Scientist: One residue catches my eye on charged multivesicular body protein 2a, an ESCRT-III subunit involved in membrane remodelling. It is a methionine, long and greasy, at a helical site crowded with lysine and arginine. Here is the target, or possibly one domain of it: MDFLFGARKTPAERIKEYNRQIKRSVRELERERMGLERQEKKLMSDIKKAAKDGQIDSAKIMAKDLVRTRGYIKKMYKMKSHMEAVSLRLQTMQSSAQMAQCMKGVTKVMGRMNKKMNLPQISKIMQEFEKQNEMMGAAAMTCTMQPLEGQSMRDTHK
And here is the 81-residue minibinder we start from: MSNKSIDELAEELLERAKKKKFKNAKERMEWYKKEIDSIPDLSEDEKLELKILVAEKTGNEEERRKLLKKMLKDILEEEEQ

The predicted pose of the binder on its target:
């Protein structure tokens, strides 16, 4: 509950905040991906059974569903990989404005990947991710443009 | 480059085909295959899925069954590894 506005955080605190958001979204995506992988395995087993039993028309229909399911799984791995790469990239950034722009770029890429899928659970996860990042990015942009040369305002240790 | 879904790409191809004159369903299906193969952002699996979808939407049942047979063969061969 400490993040109602979050606009006045240091770069280090921002990295932690973005990383928590990324980890949360990755866990949700992995849960949904594992469900799809179970569906894939069941389809493969059913396809083999139908083909062995001579039910070729049935097997062909299930093959179409399997290829679609595999495509979704592949895209979810790409989504996870992209988010994790961004987490590493954020650690090299020194301003909240740079981080906000990076996260905006990530959100745009994720939105494009999500457009190819018609899965309500995944769309919900991505919509929440996009919404949170836009709110945090907008606040960061306004705060980092402070008149007091805000890049050094937290250097208090000696 | 577009990150459109397979369903969106199929609808676009169907709209483009309405503007063209084909002698028969075979010529129309060959035009679809050529256009789909030329799409640079699609994997071979995605190209095959799109071809099947347009065959379904145009009622070309012979081509749909042929393409599904190929897809099934490819899947079963993967499991033999």
């Amino acid at each position: 509950m400490d993040f109602l506005f979050g606009a006045r955080k240091t770069p280090a605190e921002r990295i932690k905040e973005y990383n928590r958001q990324i980890k949360r979204s990755v866990r949700e995506l992995e849960r949904e991906r594992m469900g799809l992988e179970r569906q894939e395995k069941k389809l493969m087993s059913d396809i083999k059974k139908a083909a062995k039993d001579g039910q070729i028309d049935s097997a062909k229909i299930m093959a179409k569903d399997l290829v679609r399911t595999r495509g979704y799984i592949k895209k979810m791995y790409k989504m996870k990989s992209h988010m994790e790469a961004v987490s590493l990239r954020l650690q090299t950034m020194q301003s909240s404005a740079q981080m906000a722009q990076c996260m905006k770029g990530v959100t745009k890429v994720m939105g494009r990947m999500n457009k190819k899928m018609n899965l309500p659970q995944i769309s919900k996860i991505m919509q929440e991710f996009e919404k949170q990042n836009e709110m945090m990015g907008a606040a960061a942009m306004t705060c980092t443009m402070q008149p007091l040369e805000g890049q050094s305002m937290r250097d208090t240790h000696k | 480059m577009s990150n459109k879904s397979i369903d969106e790409l199929a609808e676009e191809l169907l709209e483009r085909a309405k503007k063209k004159k084909f002698k028969n369903a075979k010529e129309r299906m060959e035009w679809y295959k050529k256009e789909i193969d030329s799409i640079p952002d699609l994997s071979e699996d995605e190209k095959l899925e799109l071809k099947i979808l347009v065959a379904e939407k145009t009622g070309n049942e012979e081509e749909r069954r042929k393409l599904l047979k190929k897809m099934l063969k490819d899947i079963l061969e993967e499991e033999e590894q």
The methionine is Met44. What does a binder need to sit against it and its neighbours?

Colleague: Two kinds of surface matter. Met44, Ile47, Ala51, Ala59, Ala63, Leu66 and Val67 offer greasy contact, while Lys60, Lys64, Arg68, Arg70, Lys74 and others bring positive charge. Bear in mind that every pose and ranking here is computed, read from how a model rates the interface, and nothing is measured. For the starting design, the model settles on no pose it trusts, so its contacts can't be read.

Scientist: Then take Lys69→Arg, in the binder's helix 4. We can't say what Lys69 touches. Does the swap matter?

Colleague: Hardly. Predicted binding is about the same, and the starting design remains the current lead. Arg69 comes near the target's Lys60, positive beside positive. Since the mutation keeps the charge it had, a flat result is unsurprising.

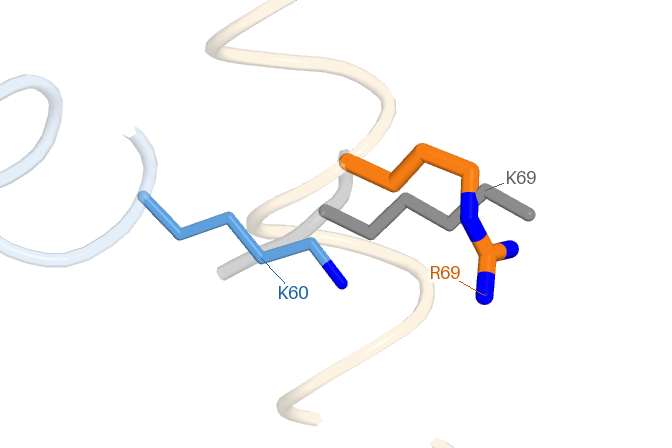
Close-up of Lys69→Arg, with the old side chain in gray, the new one in orange and the target's Lys60 in blue. The close-ups each come from a single predicted structure, whose polar contacts are dashed; the description keeps to bonds found in a majority of the models.

Scientist: Next is a double mutant, Glu49→Lys/Glu79→Leu. Position 49 is in helix 3 and 79 is near the end of helix 4. Again, the old contacts are unknown.

Colleague: Predicted binding is weaker, so the lead doesn't change. The new contacts are as unreadable as the old. Lys49 does add positive charge against a positive target, which may hurt, but the two mutations can't be separated.

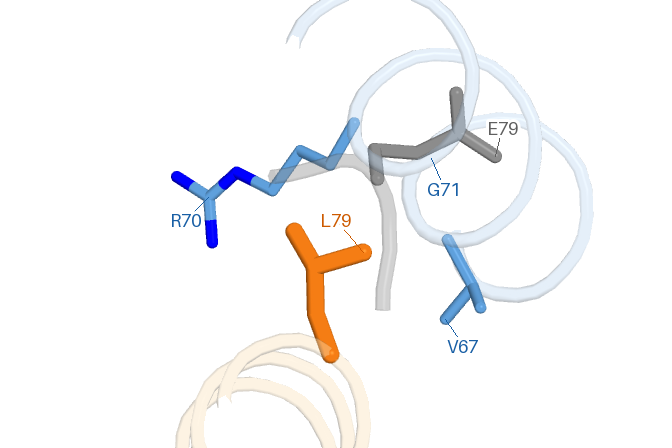
Close-up of Glu79→Leu, with the target's Val67, Arg70 and Gly71.

Scientist: What about position 79 alone, as Glu79→Met?

Colleague: This time predicted binding is stronger, and the mutant becomes the current lead. A trusted pose now appears, with Met79 lying against the target's Met44 and Ile47. A greasy side chain probably suits those two better than a charged one. That doesn't condemn Leu79, which was only tried alongside Lys49.

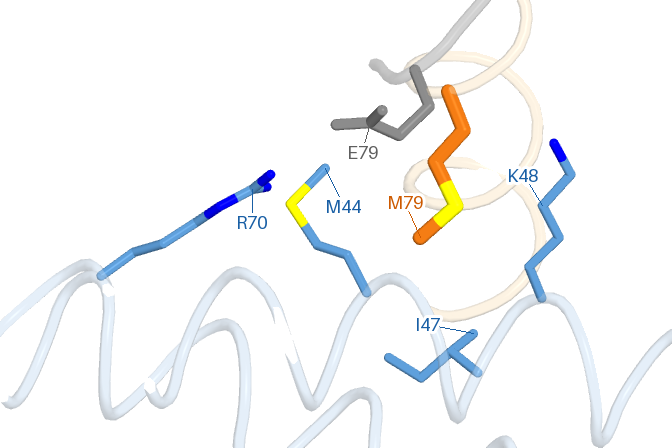
Close-up of Glu79→Met, with the target's Met44, Ile47, Lys48 and Arg70.

Scientist: Now the binder's front end: Asn3→Asp/Glu8→Leu. Asn3, in the loop, makes a hydrogen bond through its backbone to Lys116. Glu8, in helix 1, only grazes Lys116.

Colleague: The pair gives stronger predicted binding and is carried forward as the current lead. Asp3 forms a salt bridge with Lys78 and rests on Met113, while Leu8 makes slight contact with Lys115 and Lys116. The loop around them engages too: the backbones of Ser2 and Lys4 hydrogen-bond to Lys78 and Lys75, and the Ser5 side chain bonds to the backbone of Lys115. A negative charge at position 3 plausibly helps among these lysines, though Leu8 arrives with it and could share the effect.

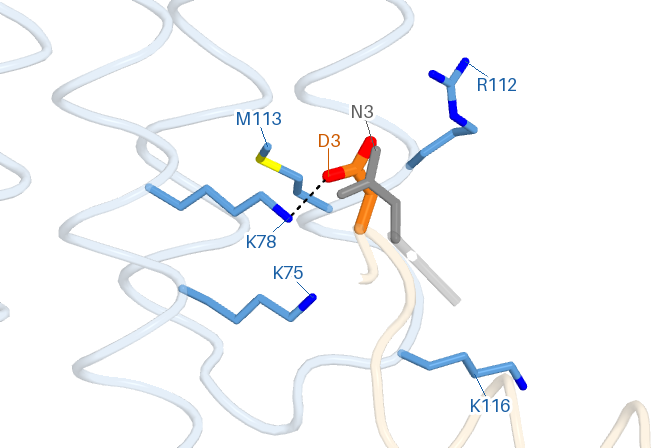
Close-up of Asn3→Asp, with the target's Lys75, Lys78, Arg112, Met113 and Lys116.

Scientist: Leu76, in helix 4, sits against Ala51. Does Leu76→Phe give it more to hold?

Colleague: No, predicted binding is much weaker, and the lead stands. The model loses its trusted pose, so there are no new contacts to read. Phe76 may simply be too bulky for the place Leu76 occupies.

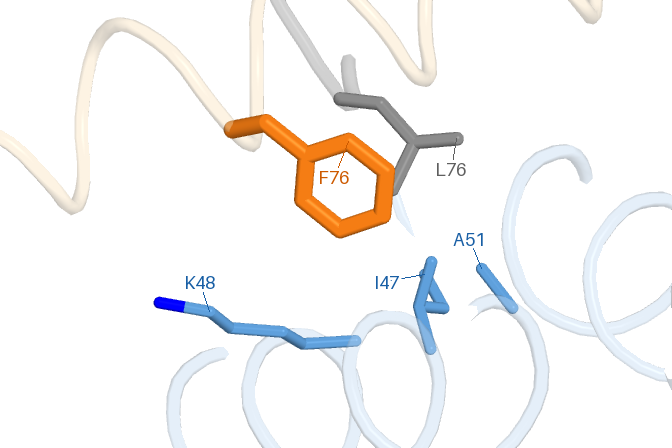
Close-up of Leu76→Phe, with the target's Ile47, Lys48 and Ala51.

Scientist: Ser5→Gln, then. The serine's side chain bonds to the backbone of Lys115, and glutamine can form hydrogen bonds as well.

Colleague: Even so, predicted binding drops sharply and the mutant is set aside. No reliable pose remains. Because both residues are polar and uncharged, the greater size of glutamine is the likelier problem.

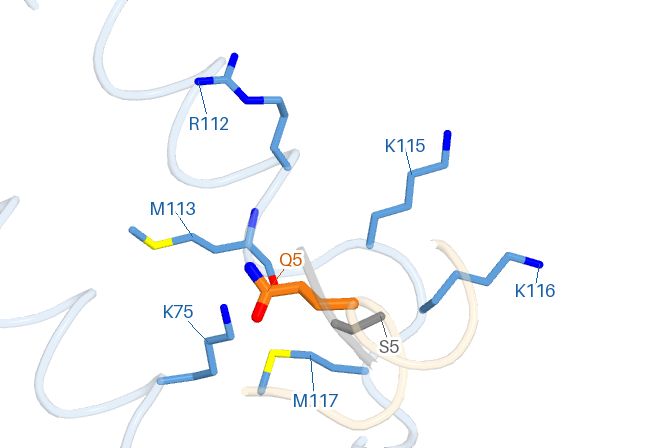
Close-up of Ser5→Gln, with the target's Lys75, Arg112, Met113, Lys115, Lys116 and Met117.

Scientist: Consider two acids at once, Glu46→Lys/Glu78→Tyr. Glu46, in helix 3, has a salt bridge with Lys74. Glu78, in helix 4, has one with Arg70.

Colleague: Predicted binding is far weaker, and the current lead keeps both glutamates. The pose is no longer trusted. The mutant gives up two negative charges that faced positive partners, and Lys46 would bring like charge towards Lys74. How much each mutation costs is not clear from this pair.

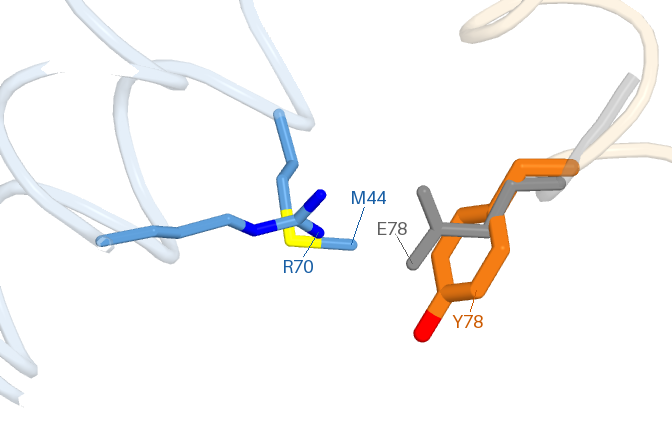
Close-up of Glu78→Tyr, with the target's Met44 and Arg70.

Scientist: Leu72, also in helix 4, lies on Ala59, Lys60 and Ala63. What does Leu72→Lys do?

Colleague: It makes predicted binding much weaker, so Leu72 stays. The confident pose disappears. A charged side chain is a poor match for two alanines, and it would also meet the like charge of Lys60. Either could account for the loss.

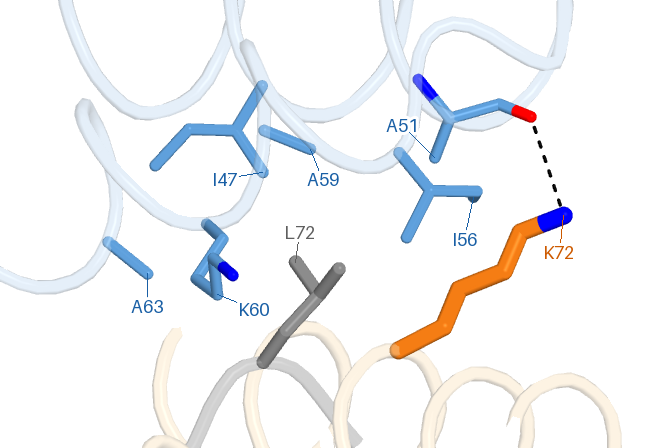
Close-up of Leu72→Lys, with the target's Ile47, Ala51, Ile56, Ala59, Lys60 and Ala63.

Scientist: Here is Leu13→Val/Glu49→Met. Leu13, in helix 1, has no steady contact with the target. Glu49 lies against Val67 and Arg68 and has a salt bridge with Arg68. Can we afford to lose that charge?

Colleague: In this combination, apparently yes: predicted binding is stronger, and the double mutant is the new current lead. Met49 now rests on Ala63 and Lys64, while Val13 still has no steady contact. The pose shifts as well. Asp7 gains a salt bridge with Lys64 and Asp45 one with Arg70, but the hydrogen bonds from Ser2, Lys4 and Ser5 are lost. Greasy contact at 49 may make up for the missing charge, though the shift and Val13 blur the credit.

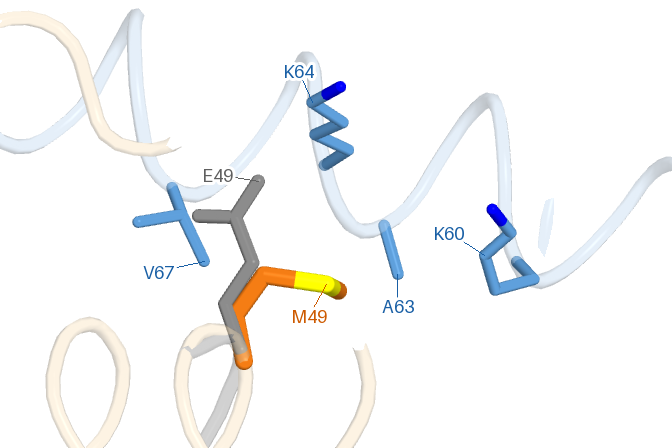
Close-up of Glu49→Met, with the target's Lys60, Ala63, Lys64 and Val67.

Scientist: Asp7→Asn/Ile75→Lys comes next. Asp7 holds that salt bridge with Lys64, and Ile75, in helix 4, sits on Met44, Ile47 and Leu66.

Colleague: Predicted binding becomes much weaker, and neither mutation is kept. The binder takes up a different pose, in which Asn7 hydrogen-bonds to the target's Glu37 and Tyr77 and Lys75 finds no steady partner. Putting a charge where Ile75 met three greasy residues probably hurts, but the loss of Asp7's charge may contribute.

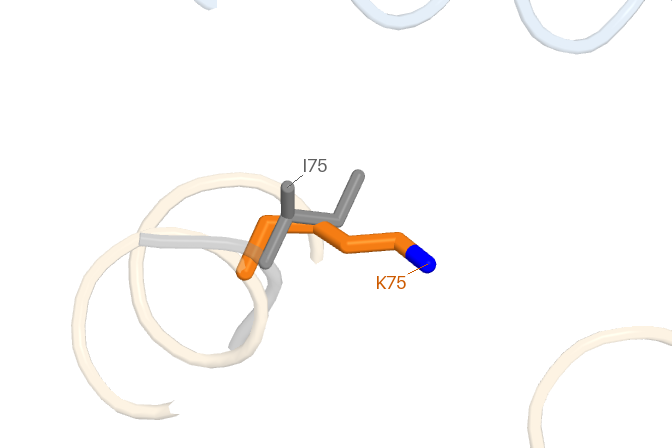
Close-up of Ile75→Lys, with no target residue close enough to be drawn.

Scientist: Suppose we try aromatics, Ser43→Trp/Met49→Tyr. Ser43 is in a loop without steady target contact, and Met49 covers Ala63 and Lys64.

Colleague: Predicted binding is far weaker, so the current lead is unchanged. Oddly, there is plenty of contact: Trp43 reaches Gly71, Lys74 and Lys75, and Tyr49 lies on Lys64 and Val67. The contacts don't explain so large a drop. All they show at 49 is that Tyr no longer covers Ala63.

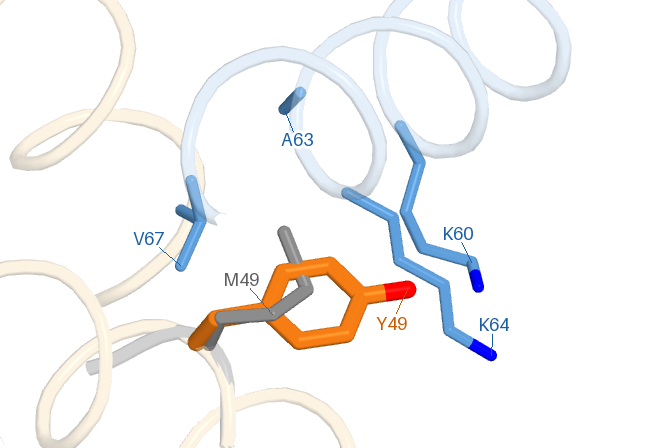
Close-up of Met49→Tyr, with the target's Lys60, Ala63, Lys64 and Val67.

Scientist: And Ile6→Met/Glu56→Leu? Ile6, in helix 1, just brushes Lys64, whereas Glu56, in helix 3, has a salt bridge with Lys60.

Colleague: It brings another large loss in predicted binding, and the lead holds. There is no trusted pose to inspect. Removing the negative charge opposite Lys60 is the more obvious suspect, since Ile6 touches so little, but the mutant doesn't prove it.

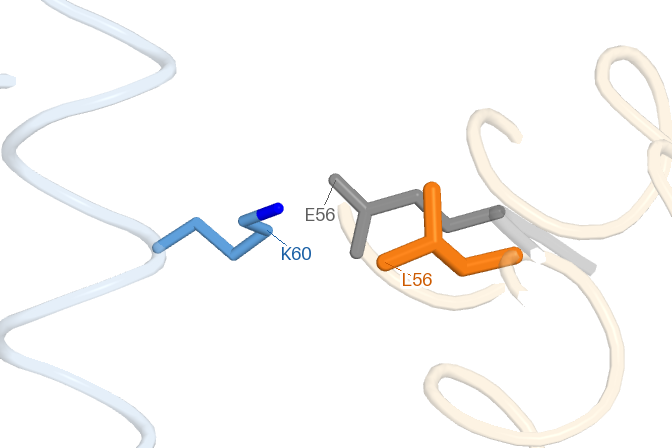
Close-up of Glu56→Leu, with the target's Lys60.

Scientist: Try two quieter positions, Ile52→Val/Arg65→Gln, in helices 3 and 4. Neither old residue has a steady target contact.

Colleague: Predicted binding is stronger, and both mutations enter the current lead. Val52 now rests on Lys64, and Gln65 hydrogen-bonds to Lys60. With another shift in pose, Asp3 returns to Met113, Lys4's backbone to Lys75, and Ser5's side chain to the backbone of Lys115. In exchange, Asp7 loses its salt bridge with Lys64, and Asp45 and Glu46 leave Val67. Replacing a positive side chain with a neutral one near Lys60 may help, although Val52 comes with it.

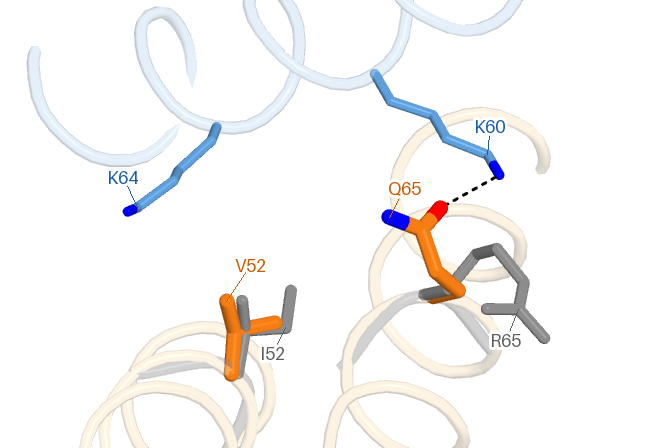
Close-up of Ile52→Val/Arg65→Gln, with the target's Lys60 and Lys64.

Scientist: Now Leu68→Asp/Leu72→Ile, both in helix 4. Leu68 sits on Lys60, and Leu72 on Ala59 and Ala63. An acid among lysines sounds sensible.

Colleague: Yet predicted binding is much weaker, and the leucines stay. Asp68 does gain a salt bridge with Lys64 while still touching Lys60, and Ile72 keeps Ala59 but trades Ala63 for Lys60. Elsewhere, Ser5 and Gln65 lose their hydrogen bonds, and the binder's Arg64 ends up near Lys60 and Lys64. The new salt bridge seems not to repay what is lost, and the blame can't be divided between the two mutations.

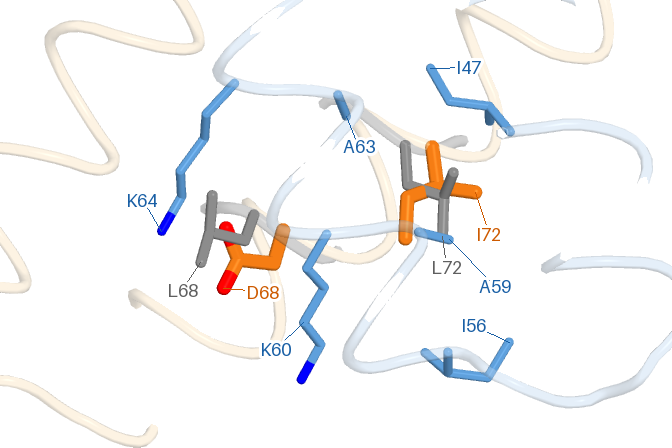
Close-up of Leu68→Asp/Leu72→Ile, with the target's Ile47, Ile56, Ala59, Lys60, Ala63 and Lys64.

Scientist: Leu53→Lys/Ile75→Phe keeps position 75 greasy. Leu53, in helix 3, makes only faint contact with Lys64 and Arg68. Ile75 now lies on Ile47, Ala63 and Leu66.

Colleague: Predicted binding is far weaker all the same, and the lead is untouched. The model no longer trusts a pose. Phe75 may be too large, and Lys53 would place positive charge near Lys64 and Arg68. Either could be at fault.

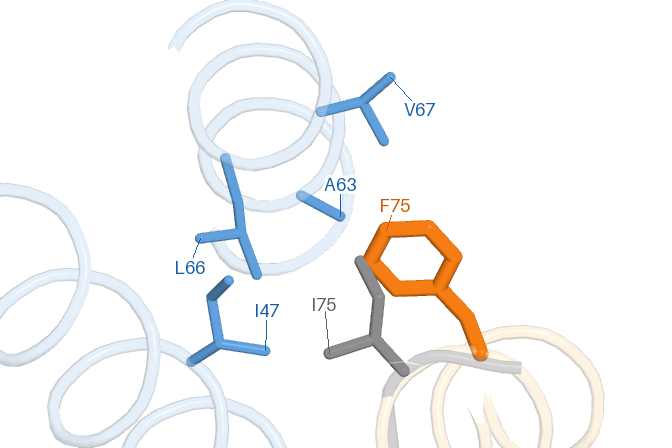
Close-up of Ile75→Phe, with the target's Ile47, Ala63, Leu66 and Val67.

Scientist: What of Lys4→Met/Leu76→Asn? Lys4, in the loop, hydrogen-bonds to Lys75 through its backbone, and Leu76 still sits on Ala51.

Colleague: Predicted binding is weaker, though not drastically, and the mutant goes no further. Met4 has no steady contact and Asn76 only skims Lys48. The pose moves, costing the loop its contacts through Ser2, Asp3 and Ser5, while Asp7 regains Lys64. A polar residue at 76 probably suits Ala51 less well than leucine, but Met4 clouds the reading.

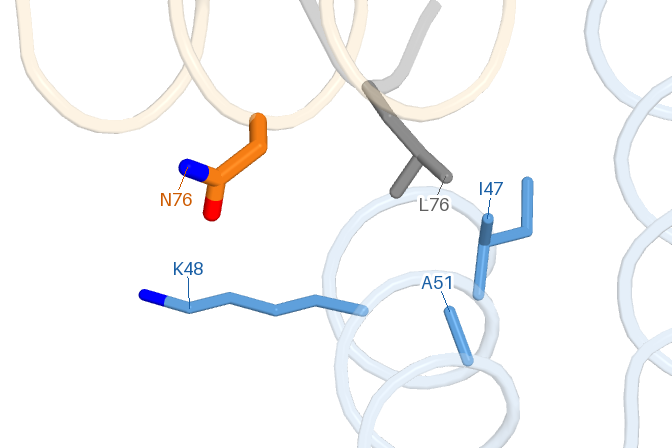
Close-up of Leu76→Asn, with the target's Ile47, Lys48 and Ala51.

Scientist: Met71, in helix 4, covers Ala63, Lys64 and Val67. Does Met71→Phe cover them too?

Colleague: Only in part, and predicted binding is weaker, so Met71 remains. Phe71 keeps Ala63 and Val67 but loses Lys64. The pose shifts, and the loop gives up contacts to Lys75 and Met113. The rigid aromatic ring perhaps adapts less well than methionine's flexible chain.

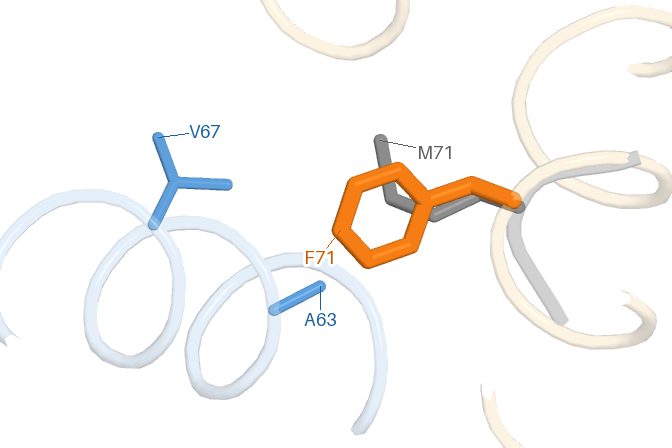
Close-up of Met71→Phe, with the target's Ala63 and Val67.

Scientist: Would Met71→Leu, greasy but not aromatic, be gentler?

Colleague: It is harsher: predicted binding is much weaker, and the current lead stands. Leu71 barely meets Ala63, and the same loop contacts disappear. Leucine is shorter than methionine, which likely explains the lost reach.

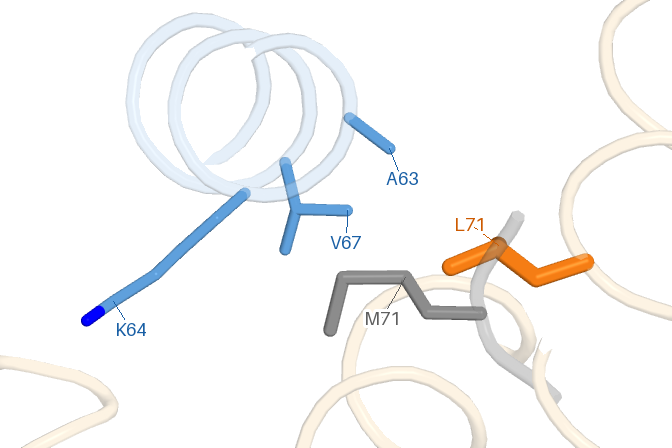
Close-up of Met71→Leu, with the target's Ala63, Lys64 and Val67.

Scientist: Glu78→Phe, on its own. The glutamate pairs with Arg70, but Met44 is close by.

Colleague: Phe78 does find Met44, yet predicted binding is far weaker and the mutation is dropped. The salt bridge with Arg70 is gone. The pose shifts as well, so Asp3 and Asp7 pick up salt bridges with Lys75 and Lys64 while other loop contacts are lost. Greasy contact here apparently doesn't replace the negative charge.

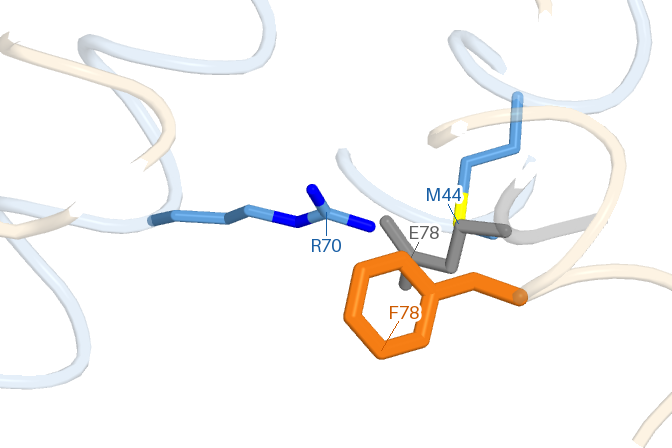
Close-up of Glu78→Phe, with the target's Met44 and Arg70.

Scientist: So which design is the overall best?

Colleague: The one that took in Ile52→Val/Arg65→Gln, on top of Glu79→Met, Asn3→Asp/Glu8→Leu and Leu13→Val/Glu49→Met. Its predicted binding is far stronger than the starting design's, and the model trusts its pose. Its sequence is: MSDKSIDLLAEEVLERAKKKKFKNAKERMEWYKKEIDSIPDLSEDEKLMLKVLVAEKTGNEEERQKLLKKMLKDILEEMEQ

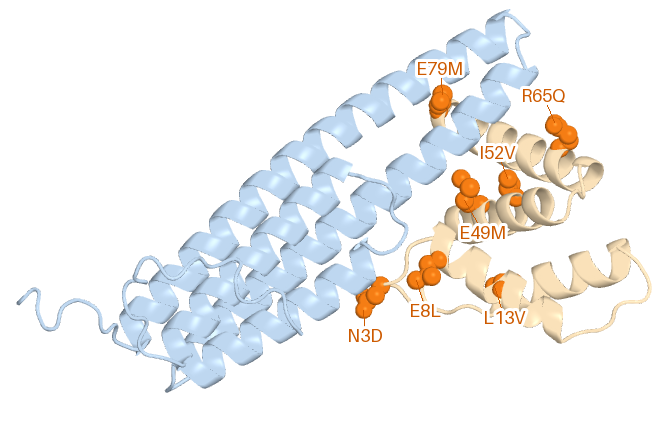
The whole final complex, with the target in pale blue, the binder in pale orange and the side chains that differ from the start as orange spheres.

Scientist: What does this target want from a binder, then?

Colleague: The predictions favor a greasy stripe along helix 4, framed by acids. Leu72, Ile75, Leu76 and Met79 cover the target's greasy residues from Met44 to Leu66, and Met71 spans Ala63, Lys64 and Val67. Shape matters as well as greasiness: Phe76, Phe71 and Leu71 each lower predicted binding on their own. So does the charge of Lys72. The case against Lys75 and Phe75 is less certain, since both came with partners.

Scientist: And the charges?

Colleague: Keep Glu78 opposite Arg70; that has the clearest support, because Phe78 fails alone. Glu46 facing Lys74 and Glu56 facing Lys64 look worth keeping, though they were changed only in pairs. Avoid adding positive charge towards this lysine-rich surface, but don't assume every acid helps: Met49 replaces one in a stronger mutant, and Asp68 appears in a much weaker one. In the loop, favor a small Ser5 near Lys115 and, more tentatively, Asp3 by Met113. Gln65 by Lys60 is also promising, with its credit still shared with Val52.